Q: The site on this target is a chemical mixture. A tryptophan and a tyrosine offer flat, greasy surface, but arginines, a histidine and a glutamate crowd in beside them. How does a small helical protein cover the greasy part without leaving the charges unanswered? The target is a glutaredoxin from Alphaproteobacteria, possibly one domain of a longer protein, and the binder is a 65-residue minibinder.

The target sequence is MAKIEMYYSEWCGFCHRARALLEAKGAQWTGHDVDTVAAARQEMIGRGGGRTVPQIFVDGAPIGGCAELFALEAEGRLDAMLGLAPGDAPDDAPDGAEGSGSTDDAGGSTEDAGG

The starting binder is SREEVYKRIEKIIKAARNNPKMTLWEVAFQIYKLAFRNGFTDDEIQKVFEEFKDKVLEALEEQKQ

The predicted pose of the binder on its target:
């Protein structure tokens, strides 16, 4: 599994949007709050991040912010980049059974990138 | 409706006032999820964040008493 870091501000909508995707993936990550630790902001910028949050790093490499995270998800590449593997998933069922994801849980697996 | 979402945000803030484990980070997340689920765009969510920031900060200050 990859080491995931996010530089964030507590009152930041895009930070929470990125957080929501990571949580939906079951990914664990380390947060760096740029509002409470002055060194965190300078570290974010020096590591190749911009001056705004969120900025996400995977195994020490910057992958960008919220838009970049969702682009990877839309391309189907995010799971591999995060090192996510379904360790116990029953894997006889093809994941590519498209259609509506007709489990029809109301809070369920809507197109999260569209969210 | 917008009014319903705003009423529920007020409930989130009231609950946070009475829960010392509730942080700014978690309150903001609850507000984000509520607005997103109710169809708010990113711009609309940013306006909600701007509008409610002072109220949330006040509630969190009161929880420290």
């Amino acid at each position: 599994m990859a080491k995931i870091e996010m530089y964030y501000s507590e009152w930041c909508g895009f930070c929470h949007r990125a957080r929501a995707l990571l949580e939906a993936k079951g990914a664990q990550w380390t947060g760096h709050d740029v509002d409470t630790v002055a060194a965190a902001r300078q570290e974010m910028i020096g590591r190749g991040g911009g001056r705004t949050v969120p900025q996400i790093f995977v195994d020490g490499a910057p992958i960008g912010g919220c838009a970049e995270l969702f682009a990877l998800e839309a391309e189907g590449r995010l799971d591999a980049m995060l090192g996510l593997a379904p360790g116990d998933a029953p894997d006889d069922a093809p994941d590519g059974a498209e259609g509506s994801g007709s489990t029809d849980d109301a809070g369920g697996s809507t197109e999260d990138a569209g969210g | 409706s917008r009014e319903e979402v705003y009423k529920r945000i007020e409930k989130i803030i009231k609950a946070a006032r009475n829960n010392p484990k509730m942080t700014l980070w978690e309150v903001a997340f609850q507000i984000y999820k509520l607005a997103f689920r109710n169809g708010f765009t990113d711009d609309e969510i940013q306006k909600v964040f701007e509008e409610f920031k002072d109220k949330v900060l006040e509630a969190l200050e009161e929880q420290k008493q």

A: One caution first: every structure and every outcome discussed here is computed, and no binding has been measured. In the starting model, helix 2 of the binder lays W25, F29 and Y32 across the target, with E26 in a salt bridge to the target's R19. Helix 3 adds F49, K53 and V56 around the target's W11. Each mutant is judged against the running best.

Q: Start with A28 on helix 2, a small side chain touching the target's W11 and H16. How would A28I change the interaction with the target?

A: It is predicted to strengthen it, so I28 is carried forward. The larger side chain keeps W11 and H16 and adds E10. Nearby, the binder's Q46 gains hydrogen bonds to the backbone of W11 and G13, while F49 loses its own backbone hydrogen bond to W11 and its contact with C12. The likely reason is that isoleucine offers more greasy surface than alanine.

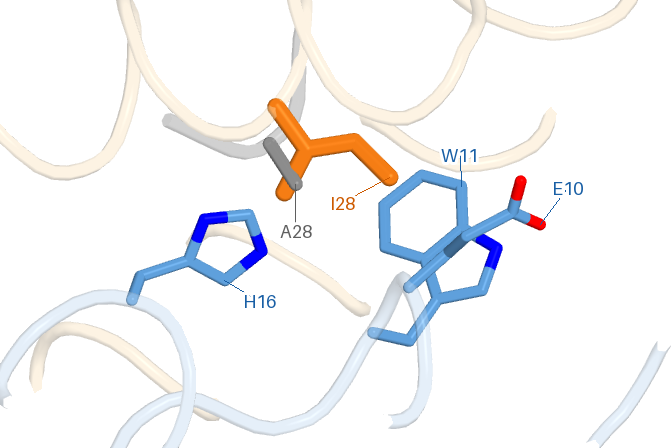
A28I in close-up, with the old side chain in gray, the new one in orange and the target's E10, W11 and H16 in blue. Throughout, dashed lines are the polar contacts of just the one model drawn; the text goes by what most predictions agree on, which may be fewer bonds.

Q: Now two swaps on helix 2 together, I28M and Y32W. Is binding lost with this pair?

A: No, it's gained, by prediction, and both swaps join the running best. M28 still covers E10 and W11 but gives up H16. W32 keeps Y32's contacts with H16 and R17, adds G13 and A20, and its side chain hydrogen-bonds to the backbone of G13. The wider aromatic plausibly helps by covering more of the target, but the swaps came together, so neither can claim the gain.

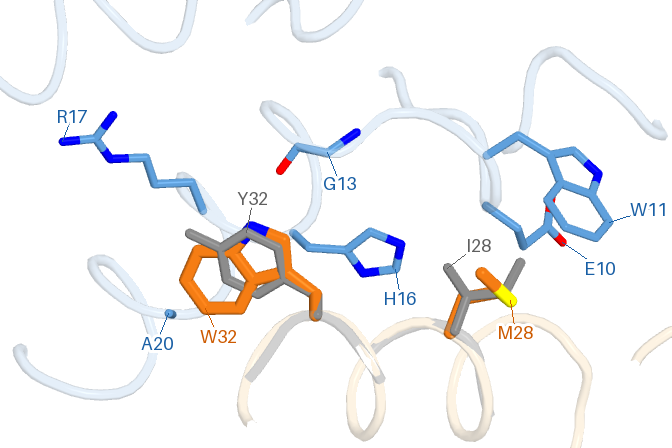
I28M and Y32W in close-up, with the target's E10, W11, G13, H16, R17 and A20.

Q: E26 on helix 2 pairs with the target's R19. Should I expect E26L to leave binding to the target intact, or change it?

A: Change it, for the worse, and the predicted drop is large. The running best stays as it was. E26 holds R19 in a salt bridge; L26 makes only faint contact with the same arginine. Leucine carries no charge, so the probable cost is an arginine left without its partner.

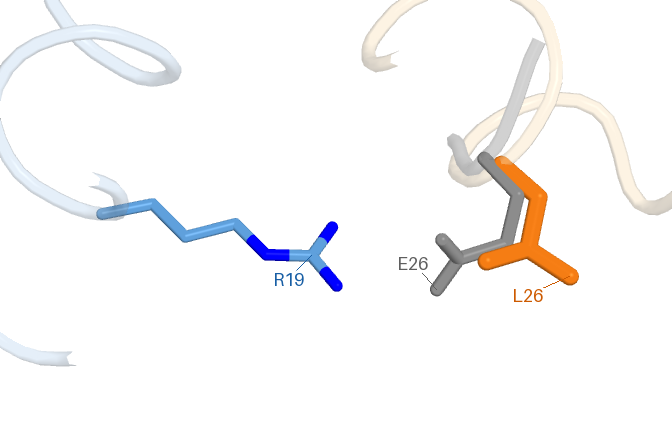
E26L in close-up, with the target's R19.

Q: What about reversing the charge there? Does E26R make this binder a weaker binder of the target?

A: Yes, much weaker, according to the prediction, so E26 stays. The salt bridge to R19 disappears and R26 finds no lasting contact on the target. W25 picks up W29 in this model, which evidently doesn't compensate. Two positive charges repel, so an arginine facing R19 is presumably a poor match.

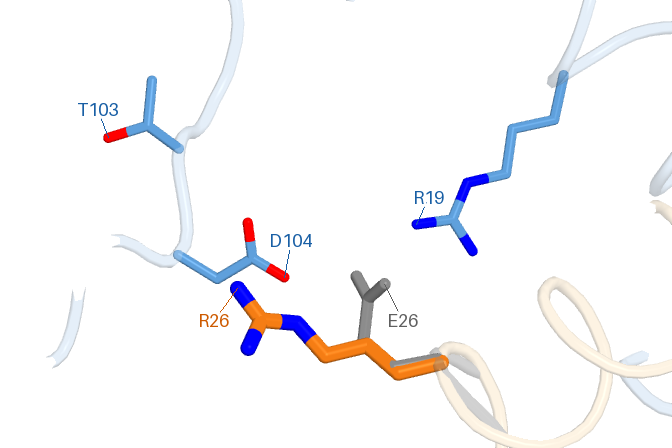
E26R in close-up, with the target's R19, T103 and D104.

Q: Next, a mutant with four swaps: K11R on helix 1, L24G and A35L on helix 2, and D54P on helix 3. How would they change the interaction with the target?

A: Together they are predicted to strengthen it, and all four are carried forward. The contacts don't explain why. Positions 11, 35 and 54 don't steadily touch the target before or after. L24 rests on E10 and W11, and G24 keeps only a trace of E10, so the one visible change at the interface is a loss. The gain belongs to the set, and nothing here shows which swap matters.

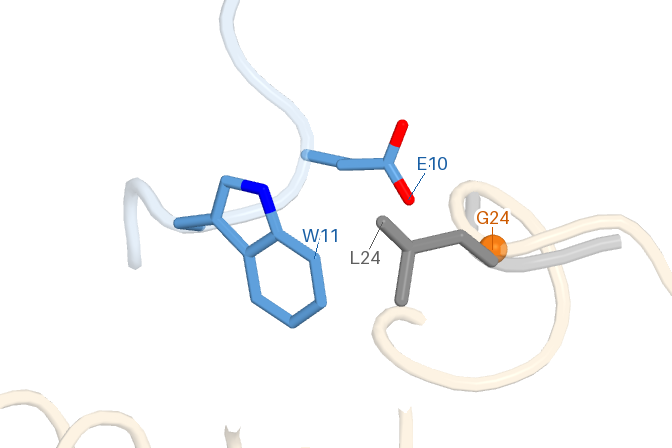
L24G in close-up, with the target's E10 and W11.

Q: W25 sits on helix 2 and touches seven target residues, while K53 on helix 3 lies against W11. Is binding lost with W25Y and K53F?

A: Yes, binding is predicted to decline, and by a lot; neither swap is kept. Y25 holds on to Y8, E10, H16, R19 and W29 but loses M6 and C15, along with the backbone hydrogen bond that residue 25 makes to E10. F53 still lies against W11. Tyrosine is smaller than tryptophan, which may be why it reaches less of the target, though the pair doesn't separate the two effects.

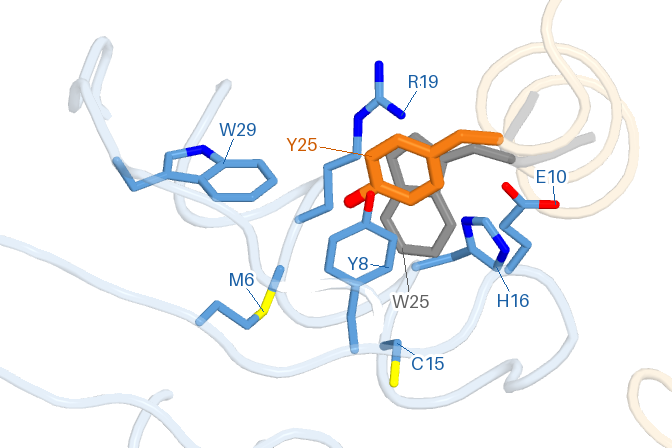
W25Y in close-up, with the target's M6, Y8, E10, C15, H16, R19 and W29.

Q: W32 lies near R17, so an acid might find a partner there. Should I expect W32D to leave binding to the target intact, or change it?

A: Change it, for the worse, with a large predicted loss, so W32 stays. D32 does form a salt bridge with R17 and still touches H16, and the binder's F36 now meets R17 too. But the contacts with G13 and A20 go, as does the hydrogen bond to G13's backbone. The new charge pair apparently doesn't repay the loss of a broad aromatic surface.

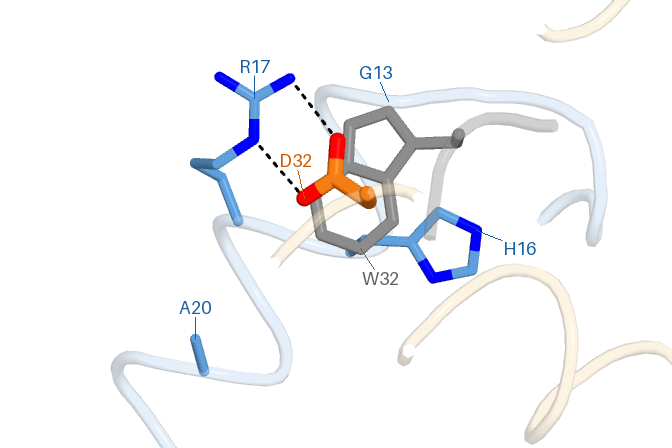
W32D in close-up, with the target's G13, H16, R17 and A20.

Q: Here are four swaps at once: G24R, M28T and F29V on helix 2, plus K53F on helix 3. Does this mutant make a weaker binder of the target?

A: Yes, far weaker by prediction, and the running best is unchanged. The model doesn't settle on a way for this mutant to sit, so its new contacts can't be read. What was at stake is clearer: M28 on E10 and W11, F29 on H16, R19, A20 and E23, and K53 on W11. Threonine and valine are smaller than the residues they replace, so lost greasy surface is a fair suspicion, but no single swap can be blamed.

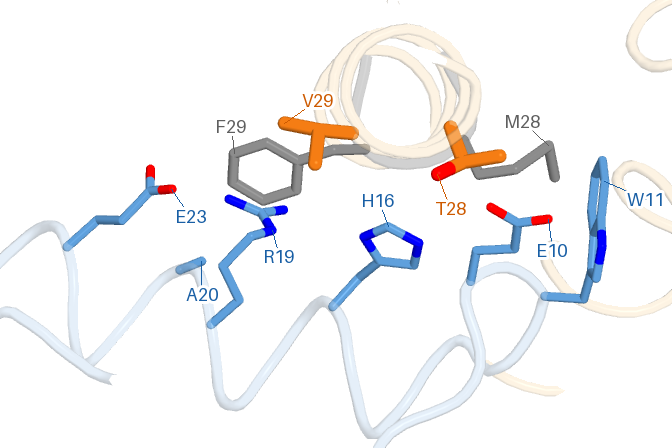
M28T and F29V in close-up, with the target's E10, W11, H16, R19, A20 and E23.

Q: Now M28Q on helix 2 with I45H and Q46S on helix 3. How would they change the interaction with the target?

A: They are predicted to weaken it severely, and none is kept. Again the model finds no dependable placement. Before the swaps, M28 covers E10 and W11, I45 just grazes G13, and Q46's side chain hydrogen-bonds to the backbone of W11 and G13. Serine is shorter than glutamine and may not reach as far, but that is only one candidate among three.

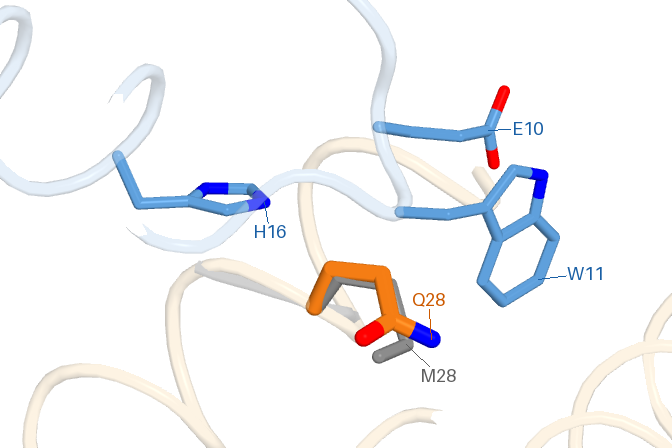
M28Q in close-up, with the target's E10, W11 and H16.

Q: V56 is a small greasy residue on helix 3, resting on W11. Is binding lost with V56R?

A: Yes, a large decline is predicted, so V56 stays. R56 still lies against W11, so the contact itself survives; elsewhere, F49 lets go of G13. The likeliest reading is that a long, charged side chain suits this greasy spot less well than valine does.

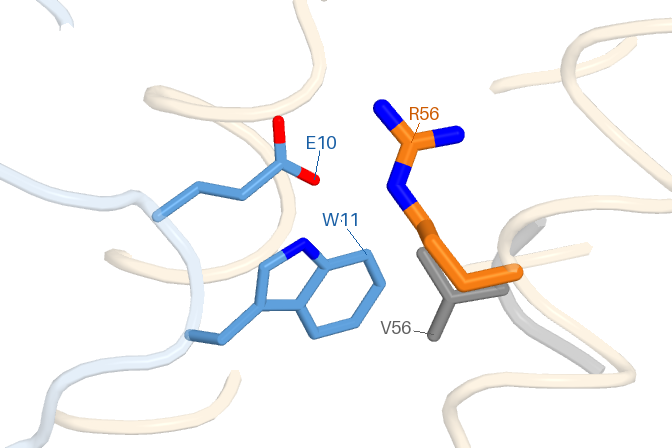
V56R in close-up, with the target's E10 and W11.

Q: Three swaps away from the target now: E3K and K7R on helix 1, and E50D on helix 3. Should I expect them to leave binding intact, or change it?

A: Change it, for the better, says the prediction, and all three are carried forward. None of these positions has a steady contact with the target, before or after, so the contacts offer no explanation. E3K does turn a negative charge positive, but whether that matters can't be told from this set.

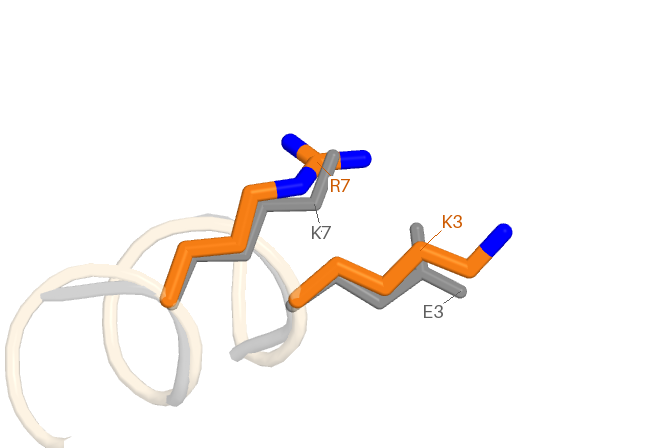
E3K and K7R in close-up, with no target residue near enough to be drawn.

Q: T23 is in the loop before helix 2, and M28 now touches E10, W11 and H16. Does T23Y with M28F make this binder a weaker binder of the target?

A: Yes, much weaker, as modelled, and the running best keeps T23 and M28. F28 touches the same three target residues as M28, and Y23 touches nothing steadily. The visible damage is on helix 3, where V56 and L57 both lose W11. A rigid ring at position 28 may crowd that shared tryptophan where flexible methionine doesn't, but T23Y could contribute too.

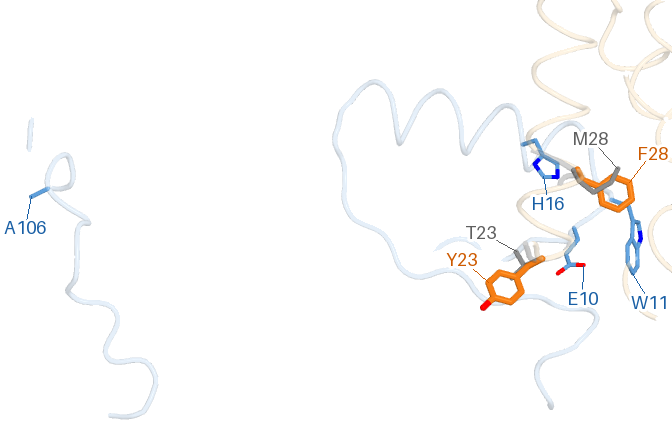
T23Y and M28F in close-up, with the target's E10, W11, H16 and A106.

Q: Take M28T, F29L and Q30I, three neighbors on helix 2. How would they change the interaction with the target?

A: They are predicted to weaken it greatly, and none is adopted. T28 gains hydrogen bonds to H16 and to the backbone of E10 while still touching W11. L29 keeps H16 and R19 but loses A20 and E23, and position 30 touches nothing steadily either way. W25 also loses M6, and E26 loses its salt bridge with R19. Leucine lacks phenylalanine's aromatic ring, a plausible part of the cost, though the swaps aren't separated.

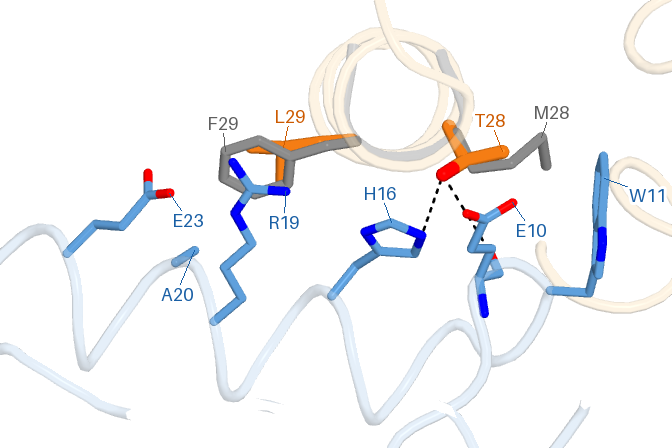
M28T and F29L in close-up, with the target's E10, W11, H16, R19, A20 and E23.

Q: Four swaps that touch much of the interface: E26Q, F29A and W32Y on helix 2, and L57Y on helix 3. Is binding lost?

A: Yes, binding is predicted to fall sharply, so all four are dropped. The binder shifts on the target. Q26 trades the salt bridge with R19 for a faint touch on D105, A29 only grazes H16 and R19, and Y32 keeps H16 and R17 but not G13, A20 or G96. Y57 stays on W11, while W25 loses M6. The mutant gives up both charge and bulk, which probably hurts, in proportions that can't be assigned.

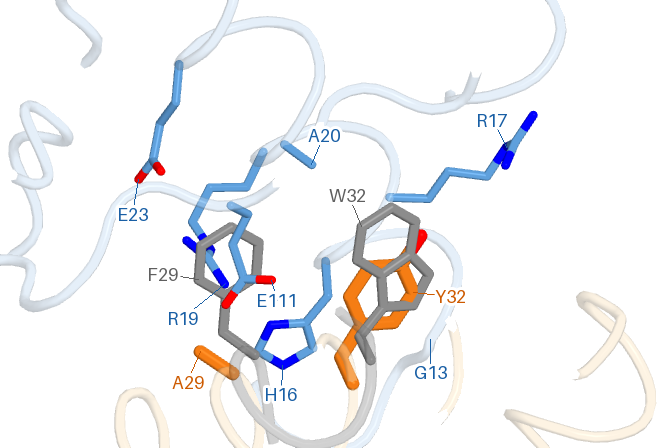
F29A and W32Y in close-up, with the target's G13, H16, R17, R19, A20, E23 and E111.

Q: Now W25I and W32S on helix 2, with K53F on helix 3. Should I expect them to leave binding intact, or change it?

A: Change it, for the worse, with a large predicted loss; the running best stands. The model gives no reliable placement, so there are no new contacts to compare. Both of helix 2's tryptophans are gone, W25 with its seven target contacts and W32 with its five. Losing that much aromatic surface is the natural suspect, but the three swaps can't be told apart.

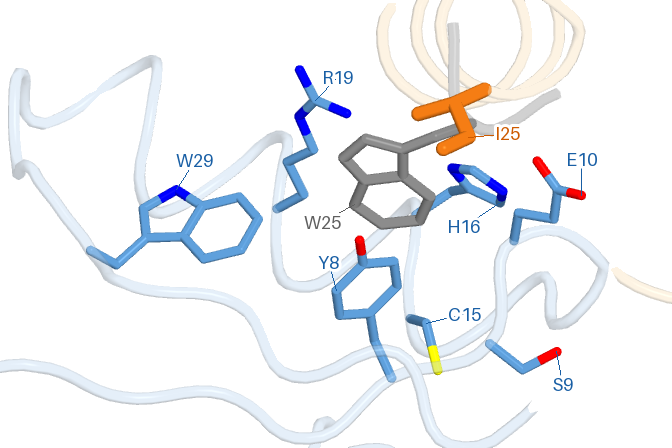
W25I in close-up, with the target's Y8, S9, E10, C15, H16, R19 and W29.

Q: Consider F29 by itself, set against H16, R19, A20 and E23. Does F29I make this binder a weaker binder of the target?

A: Yes, far weaker by prediction, and F29 stays. I29 touches only R19. The loss spreads along the helix: W25 gives up M6 and C15, and E26's salt bridge with R19 breaks. Isoleucine is greasy too, so greasiness alone seems not to be enough; the flat aromatic ring appears to matter.

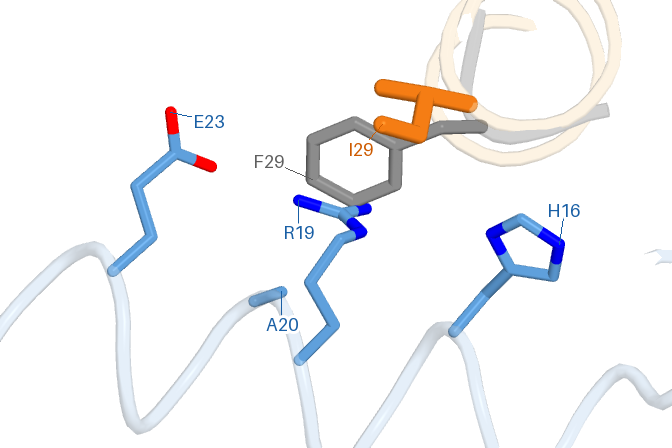
F29I in close-up, with the target's H16, R19, A20 and E23.

Q: F49 on helix 3 touches W11, C12, G13 and H16. How would a larger aromatic, F49W, change the interaction with the target?

A: It is predicted to weaken it by a wide margin, so F49 is retained. W49 touches the same four residues, but contacts around it fall away: M28 loses E10, W32 loses G13, and D42 loses F14. Tryptophan is bulkier than phenylalanine, and there may be no room for the extra size.

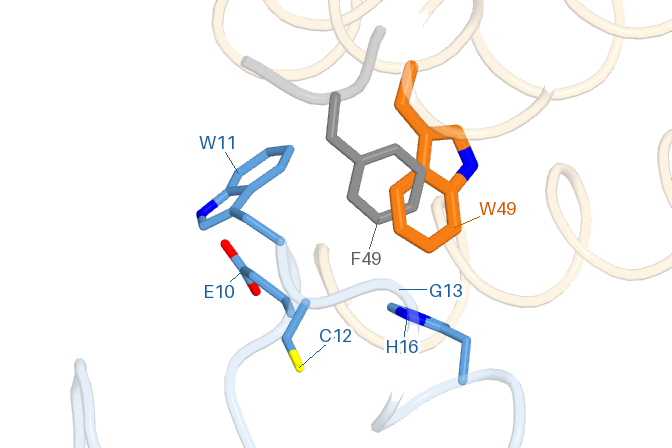
F49W in close-up, with the target's E10, W11, C12, G13 and H16.

Q: Last, W25F, F29N and Q30E, all on helix 2. Is binding lost with these?

A: Yes, a plain decline is predicted, and none is kept. The binder shifts on the target. F25 keeps Y8, E10, H16, R19 and W29 but loses M6 and C15. N29 hydrogen-bonds to H16 and touches R19, without A20 or E23, and position 30 has no steady contact before or after. Polar asparagine probably replaces phenylalanine's greasy surface poorly, though W25F may share the blame.

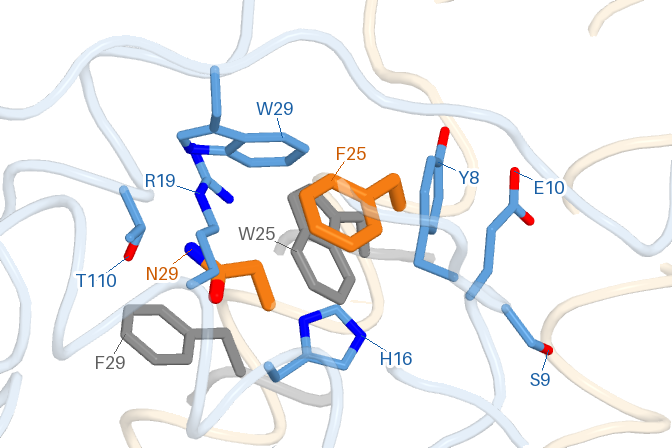
W25F and F29N in close-up, with the target's Y8, S9, E10, H16, R19, W29 and T110.

Q: Which design is best overall, then?

A: The one that took in E3K and its companions. It carries E3K, K7R, K11R, L24G, A28M, Y32W, A35L, E50D and D54P relative to the start, and is predicted to bind far better than the starting design.

The final binder is SRKEVYRRIERIIKAARNNPKMTGWEVMFQIWKLLFRNGFTDDEIQKVFDEFKPKVLEALEEQKQ

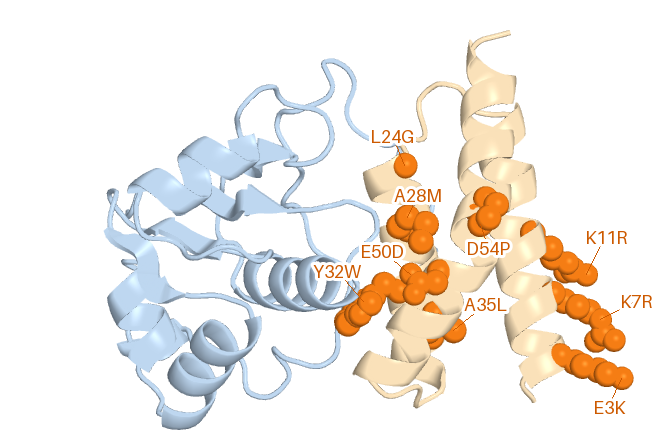
The whole final complex, with the target in pale blue, the binder in pale orange and the side chains that differ from the start as orange spheres.

Q: So what does this target want from a binder?

A: The predictions favor a mostly greasy, aromatic helix 2 with one well-placed acid. Position 29 wants phenylalanine: isoleucine alone fails badly, and leucine, valine, alanine and asparagine all appear in losing mutants. Position 25 favors tryptophan, since tyrosine, phenylalanine and isoleucine each lose, though always in company. Position 32 also favors tryptophan; aspartate alone is costly, even with a salt bridge to R17. Position 26 needs its negative charge for R19, as both leucine and arginine fail on their own.

Around W11, the fit looks tighter. Position 28 favors a flexible, greasy side chain such as methionine, with doubt because most swaps there came with others. Position 49 wants phenylalanine and not tryptophan, and position 56 wants a small greasy residue and not arginine. Q46, reaching the backbone of W11 and G13, looks worth keeping, as does D42, which touches F14 and pairs with R17, but neither was tested alone. K53F appears only in losing mutants, so its own effect is unknown.

Avoid, then, trading aromatic surface for a polar group, placing a positive charge opposite R19, or adding bulk where W11 is already covered. And leave room for surprises: two of the helpful sets lie mostly or wholly off the interface, and the contacts don't say why they help.